Mutational analysis of a nanobody designed against a thioredoxin family protein

Target, a thioredoxin family protein from unclassified Pseudomonadota: MSFSYSMPTVTLILYTRKDCHLCEDMHYQLQELQRDYRFEIDLRDVDAHPDWTSAYSDKVPLLLAGSDEICRYFLDLEALKEHVLS

Starting nanobody (VHH), numbered sequentially along the chain: QVQLQESGGGLVQAGGSLRLSCAASGSVSSILSVGWYRQAPGKQRELLASIRYDGITRYADSVKDRFTISRDNAKNTVYLQINSLKPEDTAVYYCNSANRTSSGGMEFYWGQGTQVTVSS

The predicted pose of the binder on its target:
Amino acid sequence: MSFSYSMPTVTLILYTRKDCHLCEDMHYQLQELQRDYRFEIDLRDVDAHPDWTSAYSDKVPLLLAGSDEICRYFLDLEALKEHVLS
Amino acid sequence: QVQLQESGGGLVQAGGSLRLSCAASGSVSSILSVGWYRQAPGKQRELLASIRYDGITRYADSVKDRFTISRDNAKNTVYLQINSLKPEDTAVYYCNSANRTSSGGMEFYWGQGTQVTVSS
Repeated sequence: MSFSYSMPTVTLILYTRKDCHLCEDMHYQLQELQRDYRFEIDLRDVDAHPDWTSAYSDKVPLLLAGSDEICRYFLDLEALKEHVLS
Repeated sequence: QVQLQESGGGLVQAGGSLRLSCAASGSVSSILSVGWYRQAPGKQRELLASIRYDGITRYADSVKDRFTISRDNAKNTVYLQINSLKPEDTAVYYCNSANRTSSGGMEFYWGQGTQVTVSS
């Protein structure tokens, strides 16, 4: 196997909740976009951690890049493109 | 506040069909999306299909060739047509609405459920 040099891949945080069809819709859309754009998905259940529940419980699905909010509720493709490389 | 009432369940032979209804009342203009779920005894509740306010639909892979979600805005009702039913489809079927709050947040409301029983 030849050695390859790789650039760091951006990790996007997706806050979700159980029984949330908007959350499942956004997760599915992100998985499809991974075919065209380089990023990882850190999928988080807001109810698994009190700090997340306190901060995000009424904002799911919420997509972040570090401290930057990309979008919530519905995917914003243009905003996503500003944070990732294809 | 939104109230959801499911109907259309019942006993049906394998291979049959039913049309489930989810009638919404109250603050129906706040509804951004409606999802149909089911839960069989001893299993986790699973999402089957959803329809967004803009008409975009999505289906679970397990049902996408047999189930169809649709909406009648004049009646504030979302339907789930469930065809080619199998005993494995026996469950309580629920609808759930995703609703924008006045503060810009999101909250969810459940119906009471309707039983579907498929005999072999």

All structures and changes in binding are predicted by a computational model, not measured.

(1) S50→T/D54→N/R58→Q in CDR2, and its predicted consequence for complex formation: a gain. Binder T50 retains the packing of serine against target H21 and also reaches target D25, with a hydrogen bond. Binder Q58 trades the arginine's salt bridge to D25 for hydrogen bonds to the D25 backbone and side chain and to target Q29. Position 54 makes no lasting contact in either form. The wider polar network on the target helix plausibly outweighs losses that include the bridge from binder R45 to target D19, but no single mutation can be credited. This mutant becomes the baseline.

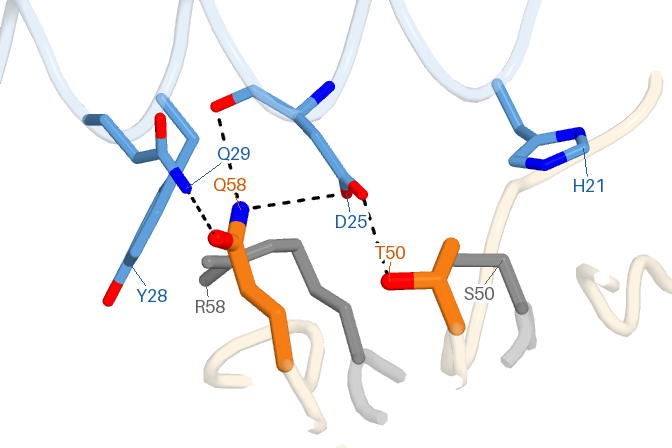
R58→Q and S50→T with target H21, D25, Y28 and Q29; old side chains are gray, new ones orange and target residues blue. Here and below, any dashes link polar atoms that lie close in one sampled model; the discussion ignores those that don't recur across predictions.

(2) For predicted binding to the target, R100→L in CDR3 is beneficial. The arginine has no stable contact with the target, and the leucine only grazes target Y73. A nonpolar side chain may be better suited to the edge of this aromatic ring, although so faint a contact hardly explains the gain. L100 joins the baseline.

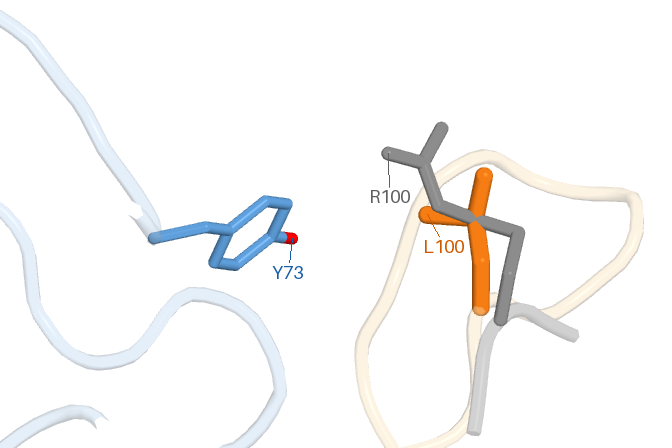
R100→L with target Y73.

(3) What L32→W/Q58→N/N96→K does to predicted binding is weaken it severely. In the baseline, binder L32 rests on target F74, Q58 hydrogen-bonds to target D25 and Q29, and N96 hydrogen-bonds to target H21. The mutant cannot be placed reliably on the target. Added bulk at 32, a shorter reach at 58 and a long cation beside H21 are all possible causes. The baseline is kept.

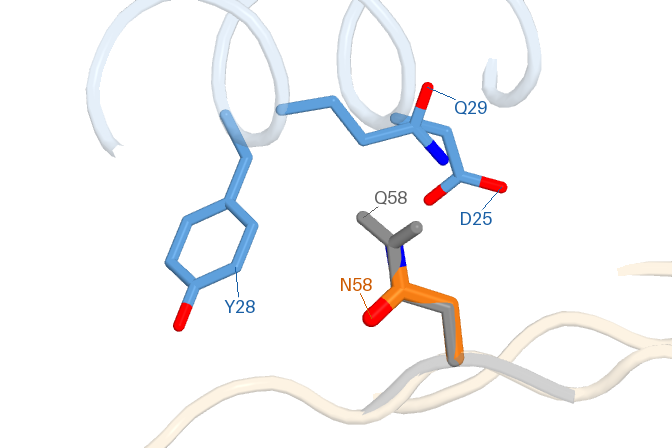
Q58→N, superposed on the baseline pose, with target D25, Y28 and Q29.

(4) Owing to F108→S in CDR3, the modelled complex weakens greatly. The binder's phenylalanine lies against target C20, H21 and L22, whereas serine holds on to none of them. Contacts from binder Y37 to target E24 and from binder D61 to target Y28 also disappear. A small polar residue probably leaves this patch uncovered and loosens the surrounding interface. F108 stays.

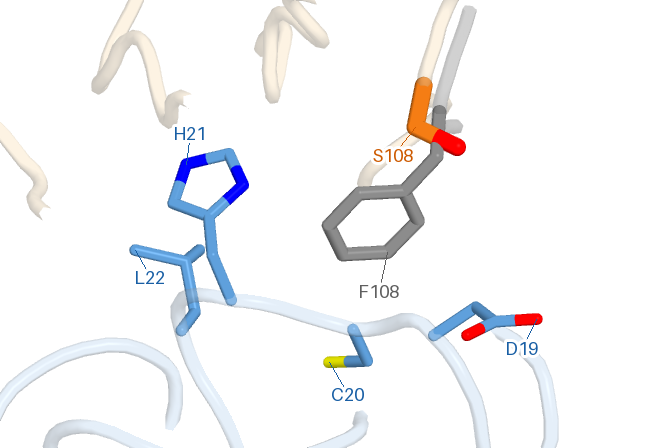
F108→S with target D19, C20, H21 and L22.

(5) The binder bearing F108→G is predicted to stick to the target far worse than the baseline. Glycine removes the whole side chain that covers target C20, H21 and L22, and no dependable binding mode emerges. Together with the serine mutant, this suggests that the missing ring is the main problem, though glycine may also make the loop more flexible. The mutation is dropped.

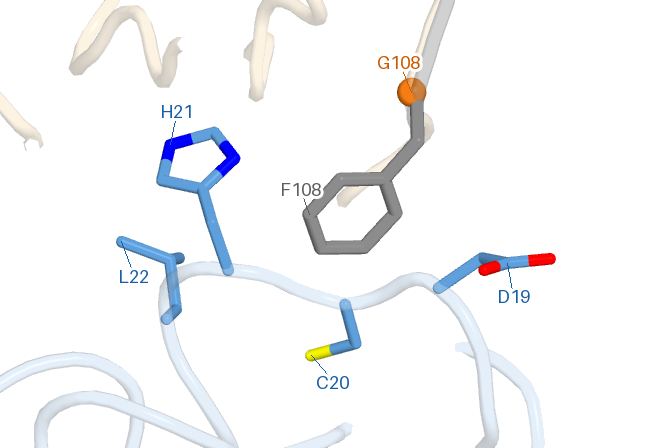
F108→G, superposed on the baseline pose, with target D19, C20, H21 and L22.

(6) T50→N/Y53→W/F108→W, and its predicted consequence for complex formation: a loss. Binder N50 still hydrogen-bonds to target D25 but no longer packs against it, and W53, like the tyrosine, just brushes target F74. Binder W108 keeps target C20 but exchanges H21 and L22 for R17 and V60. Binder R52 gains a salt bridge to D25, while Q58 loses its bond to that residue's backbone. The larger ring at 108 may fit less well, but its effect cannot be separated from the others. None is retained.

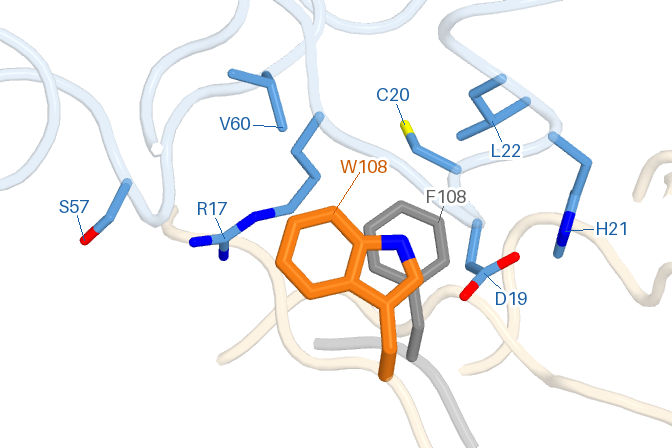
F108→W with target R17, D19, C20, H21, L22, S57 and V60.

(7) For predicted binding to the target, R52→Y in CDR2 is very harmful. Binder R52 lies against target F74, an arrangement that can benefit from attraction between a cation and an aromatic face. With tyrosine, the position of the binder becomes uncertain. A rigid, neutral ring apparently cannot replace the long, flexible arginine, which remains in the baseline.

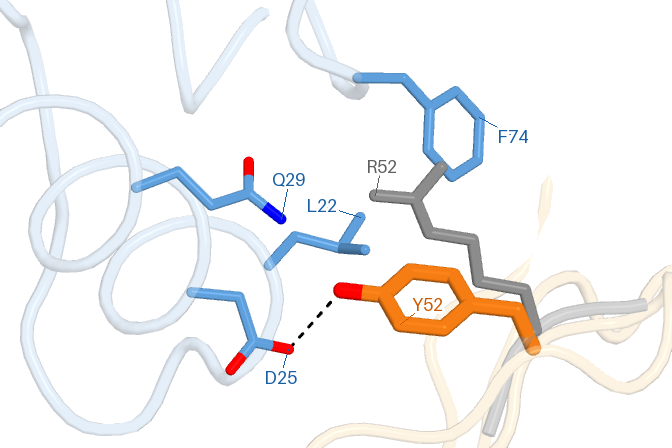
R52→Y with target L22, D25, Q29 and F74.

(8) What S33→Q/G35→N/Q58→R does to predicted binding is weaken it sharply. In the baseline, binder S33 hydrogen-bonds to target H21, G35 just touches that histidine, and Q58 engages target D25 and Q29. The mutant has no well-defined pose. Because the starting design forms a complex with R58, crowding of H21 by the enlarged CDR1 residues is the likelier cause. The baseline is unchanged.

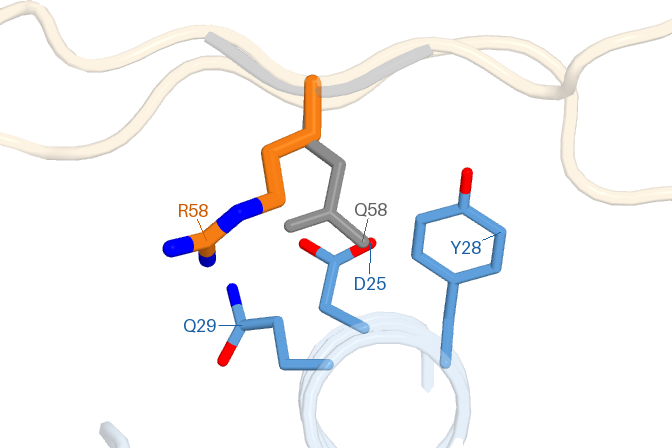
Q58→R, superposed on the baseline pose, with target D25, Y28 and Q29.

(9) Owing to N96→D in CDR3, the modelled complex strengthens. The binder's aspartate preserves the hydrogen bond to target H21 and now also packs against it, although the bond from binder Y37 to target E24 is lost. A carboxylate is a strong acceptor for a histidine NH, particularly if the ring carries some positive charge, and it adds no bulk. This may account for the gain. D96 is carried into the baseline.

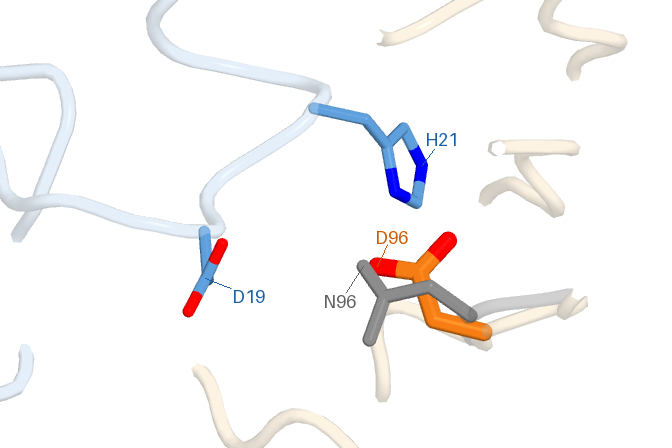
N96→D with target D19 and H21.

(10) The binder bearing M106→H in CDR3 is predicted to stick to the target far worse than the baseline. Binder M106 packs against target L22 and Y73 while its backbone hydrogen-bonds to that of target D58. No credible complex is obtained with histidine. A stiff, polar ring is probably a poor match for a nonpolar site to which methionine can mould itself. M106 is kept.

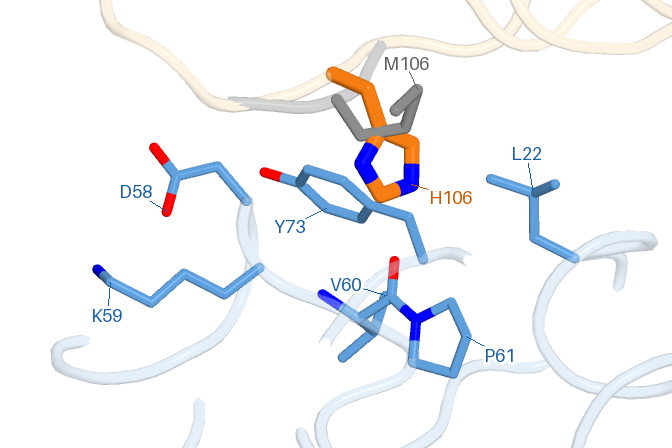
M106→H with target L22, D58, K59, V60, P61 and Y73.

(11) T50→S/Q58→R/D96→N, and its predicted consequence for complex formation: a loss. Each mutation restores a starting residue. Binder S50 hydrogen-bonds to target D25 but lacks the threonine's packing on H21 and D25. R58 recovers the salt bridge to D25 and leans on target Y28, giving up the glutamine's hydrogen bonds, including the one to Q29. N96 still bonds to H21 without packing on it. The salt bridge seems not to compensate for the looser fit overall, and the reversions are discarded.

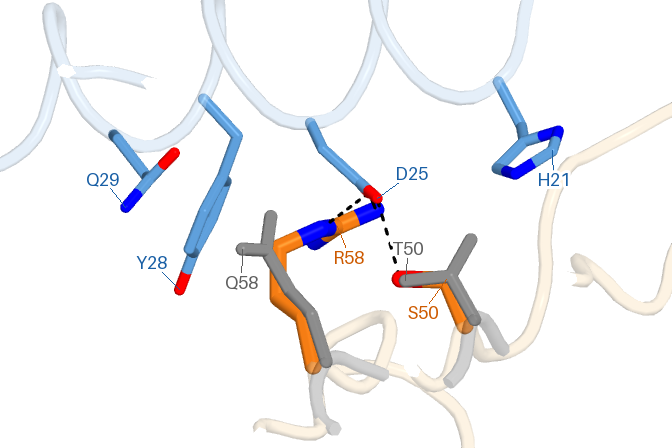
Q58→R and T50→S with target H21, D25, Y28 and Q29.

(12) For predicted binding to the target, G35→H in CDR1 is highly detrimental. Binder G35 makes only marginal contact with target H21, yet replacing it leaves no trustworthy pose. The value of glycine here is probably the room it leaves for the target's histidine ring. This agrees with mutant 8, which also places a side chain at 35. The glycine stays.

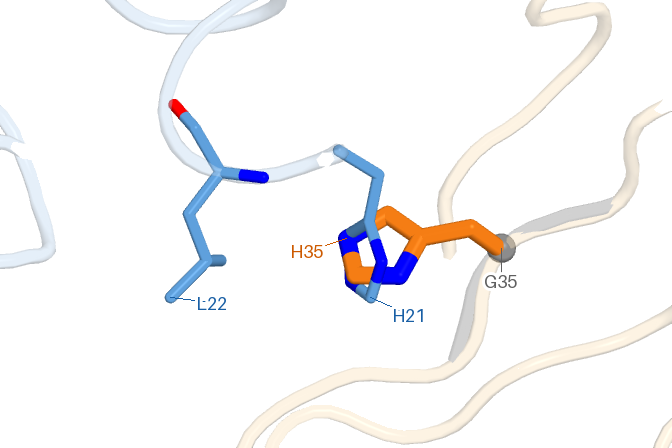
G35→H, superposed on the baseline pose, with target H21 and L22.

(13) What T50→I in CDR2 does to predicted binding is weaken it greatly. The binder's isoleucine still packs against target H21 and D25 but has no hydroxyl to offer the D25 carboxylate. Binder Q58 also loses its hold on D25, and a restored salt bridge from binder R45 to target D19 does not make up the difference. Setting a larger, nonpolar group against the aspartate likely disrupts the polar network around it. T50 is retained.

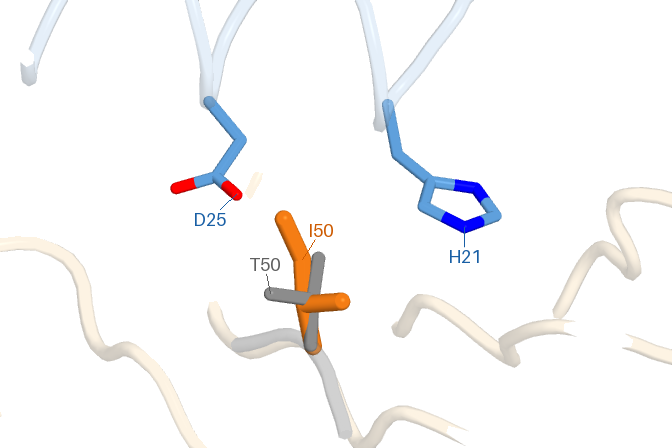
T50→I with target H21 and D25.

(14) Owing to G35→Y/S97→A/G105→K, the modelled complex weakens drastically. The original binder residues touch the target only lightly, G35 and S97 at H21 and G105 at D58 and Y73. The mutant does not settle into a reliable pose. In view of mutant 12, the bulk of tyrosine at 35 could be sufficient cause, though the two CDR3 mutations may contribute. The baseline stands.

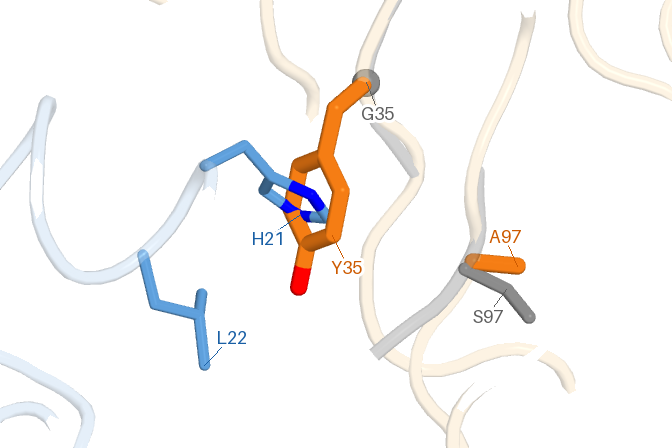
G35→Y and S97→A, superposed on the baseline pose, with target H21 and L22.

(15) The binder bearing G105→R in CDR3 is predicted to stick to the target worse than the baseline. Where glycine skims target D58 and Y73, arginine packs against D58 without forming a salt bridge, and binder L100 moves into firmer contact with Y73. These added contacts do not explain the loss. The loop may favor a backbone shape more accessible to glycine, which is kept.

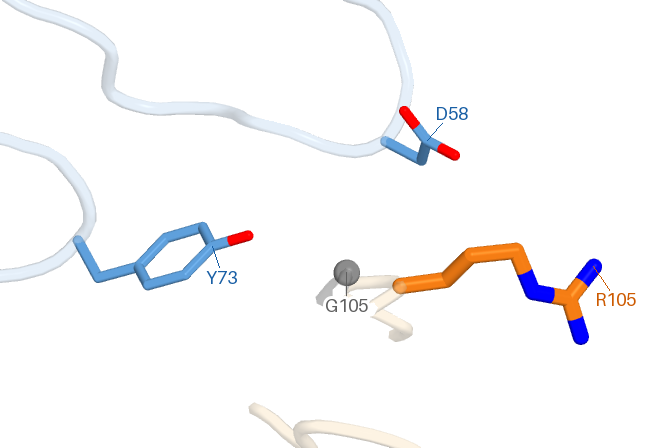
G105→R with target D58 and Y73.

(16) L32→K/A98→Q/F108→L, and its predicted consequence for complex formation: a large loss. In the baseline, binder L32 contacts target F74, A98 contacts L22, and F108 covers C20, H21 and L22. The mutant's placement is unresolved. Two nonpolar contacts are handed to polar side chains and an aromatic ring is removed, so several causes are plausible and none is isolated. All three mutations are dropped.

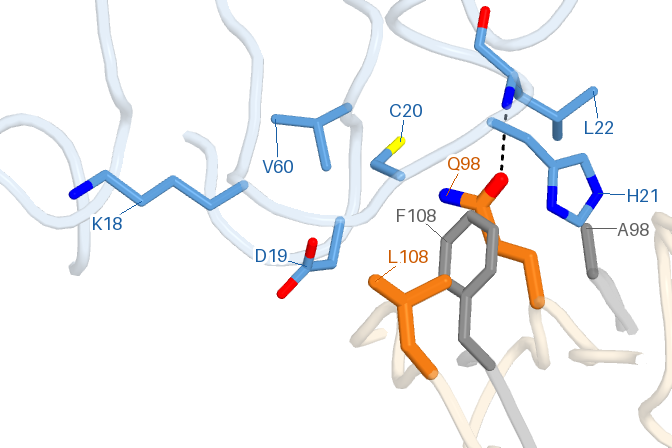
A98→Q and F108→L with target K18, D19, C20, H21, L22 and V60.

(17) For predicted binding to the target, V34→S/R52→K/D96→N is very harmful. Binder V34 lies at the fringe of target H21, R52 rests on target F74, and D96 bonds to H21; the mutant yields no convincing pose. Earlier baselines dock with N96, so that reversion is unlikely to be the whole cause. Serine may undermine the support for CDR1, or lysine may miss the flat guanidinium group of arginine. The baseline is kept.

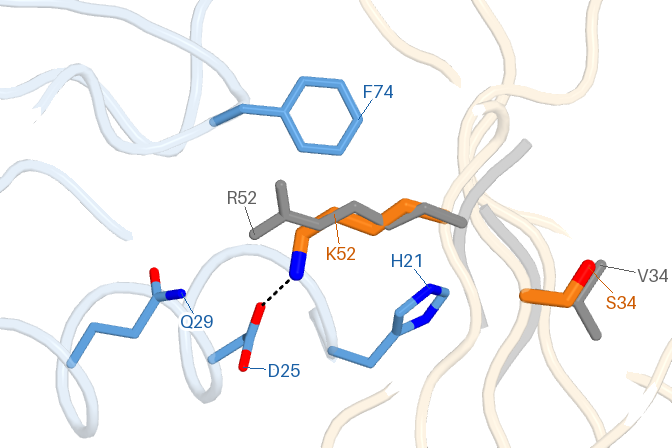
R52→K and V34→S with target H21, D25, Q29 and F74.

(18) What M106→N does to predicted binding is weaken it substantially. The binder's asparagine preserves the backbone bond to target D58 and the contact with Y73, and it adds a hydrogen bond to the backbone of target V60. It no longer packs against target L22, however. As with histidine at this position, polarity seems a poor substitute for nonpolar reach, even with a new hydrogen bond. M106 remains.

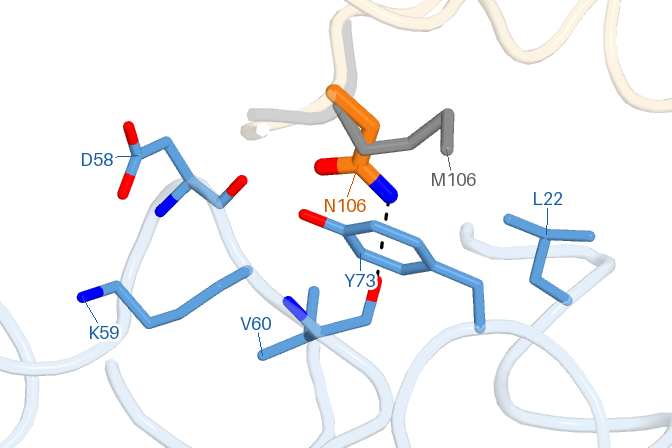
M106→N with target L22, D58, K59, V60 and Y73.

(19) Owing to L100→P in CDR3, the modelled complex weakens greatly. The slight contact with target Y73 vanishes, and binder Q58 shifts its packing from target Q29 to Y28. These changes seem too small for the effect, particularly as the original arginine also lacks a steady contact. More likely, proline restricts the backbone and disturbs the loop that presents M106 and F108. L100 is retained.

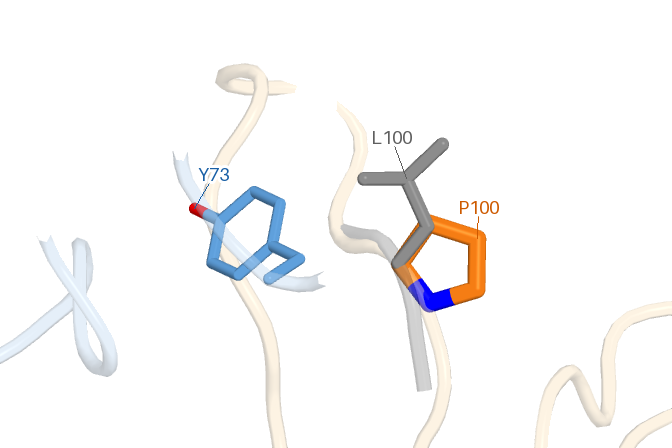
L100→P with target Y73.

The best design overall is mutant 9, which carries S50→T/D54→N/R58→Q/N96→D/R100→L. It has a confidently modelled interface and is predicted to bind far better than the starting nanobody.

Final sequence: QVQLQESGGGLVQAGGSLRLSCAASGSVSSILSVGWYRQAPGKQRELLATIRYNGITQYADSVKDRFTISRDNAKNTVYLQINSLKPEDTAVYYCDSANLTSSGGMEFYWGQGTQVTVSS

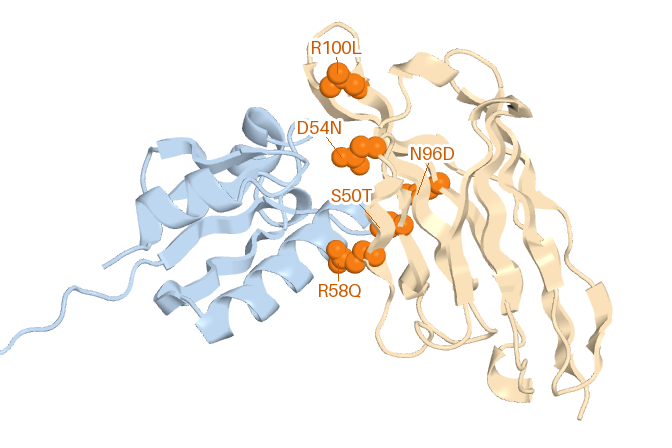
The whole final complex, with the target in pale blue, the binder in pale orange and side chains that differ from the start as orange spheres.

The predictions favor a binder that closely surrounds target H21. Binder S33 and D96 supply short hydrogen-bonding side chains, framework Y37 bonds to the histidine's backbone, L47 packs against it, and glycine at 35 appears to leave it room. Further along the same helix, target D25 and Q29 are best served by neutral polar partners, threonine at 50 and glutamine at 58, while binder D61 engages target Y28.

The nonpolar part of the site favors phenylalanine at binder position 108, over target C20, H21 and L22, and methionine at 106, against target L22 and Y73. Binder A98 adds to the cover of L22, and L32 and R52 rest on target F74. At the edge, leucine is preferred to arginine at 100, and glycine to arginine at 105.

The predictions argue against bulk at binder position 35, small residues at 108, polar residues at 106, isoleucine at 50, tyrosine at 52 and proline at 100. An additional hydrogen bond or salt bridge is not favored when it comes at the expense of close packing on target H21 and L22 or of the polar network around D25.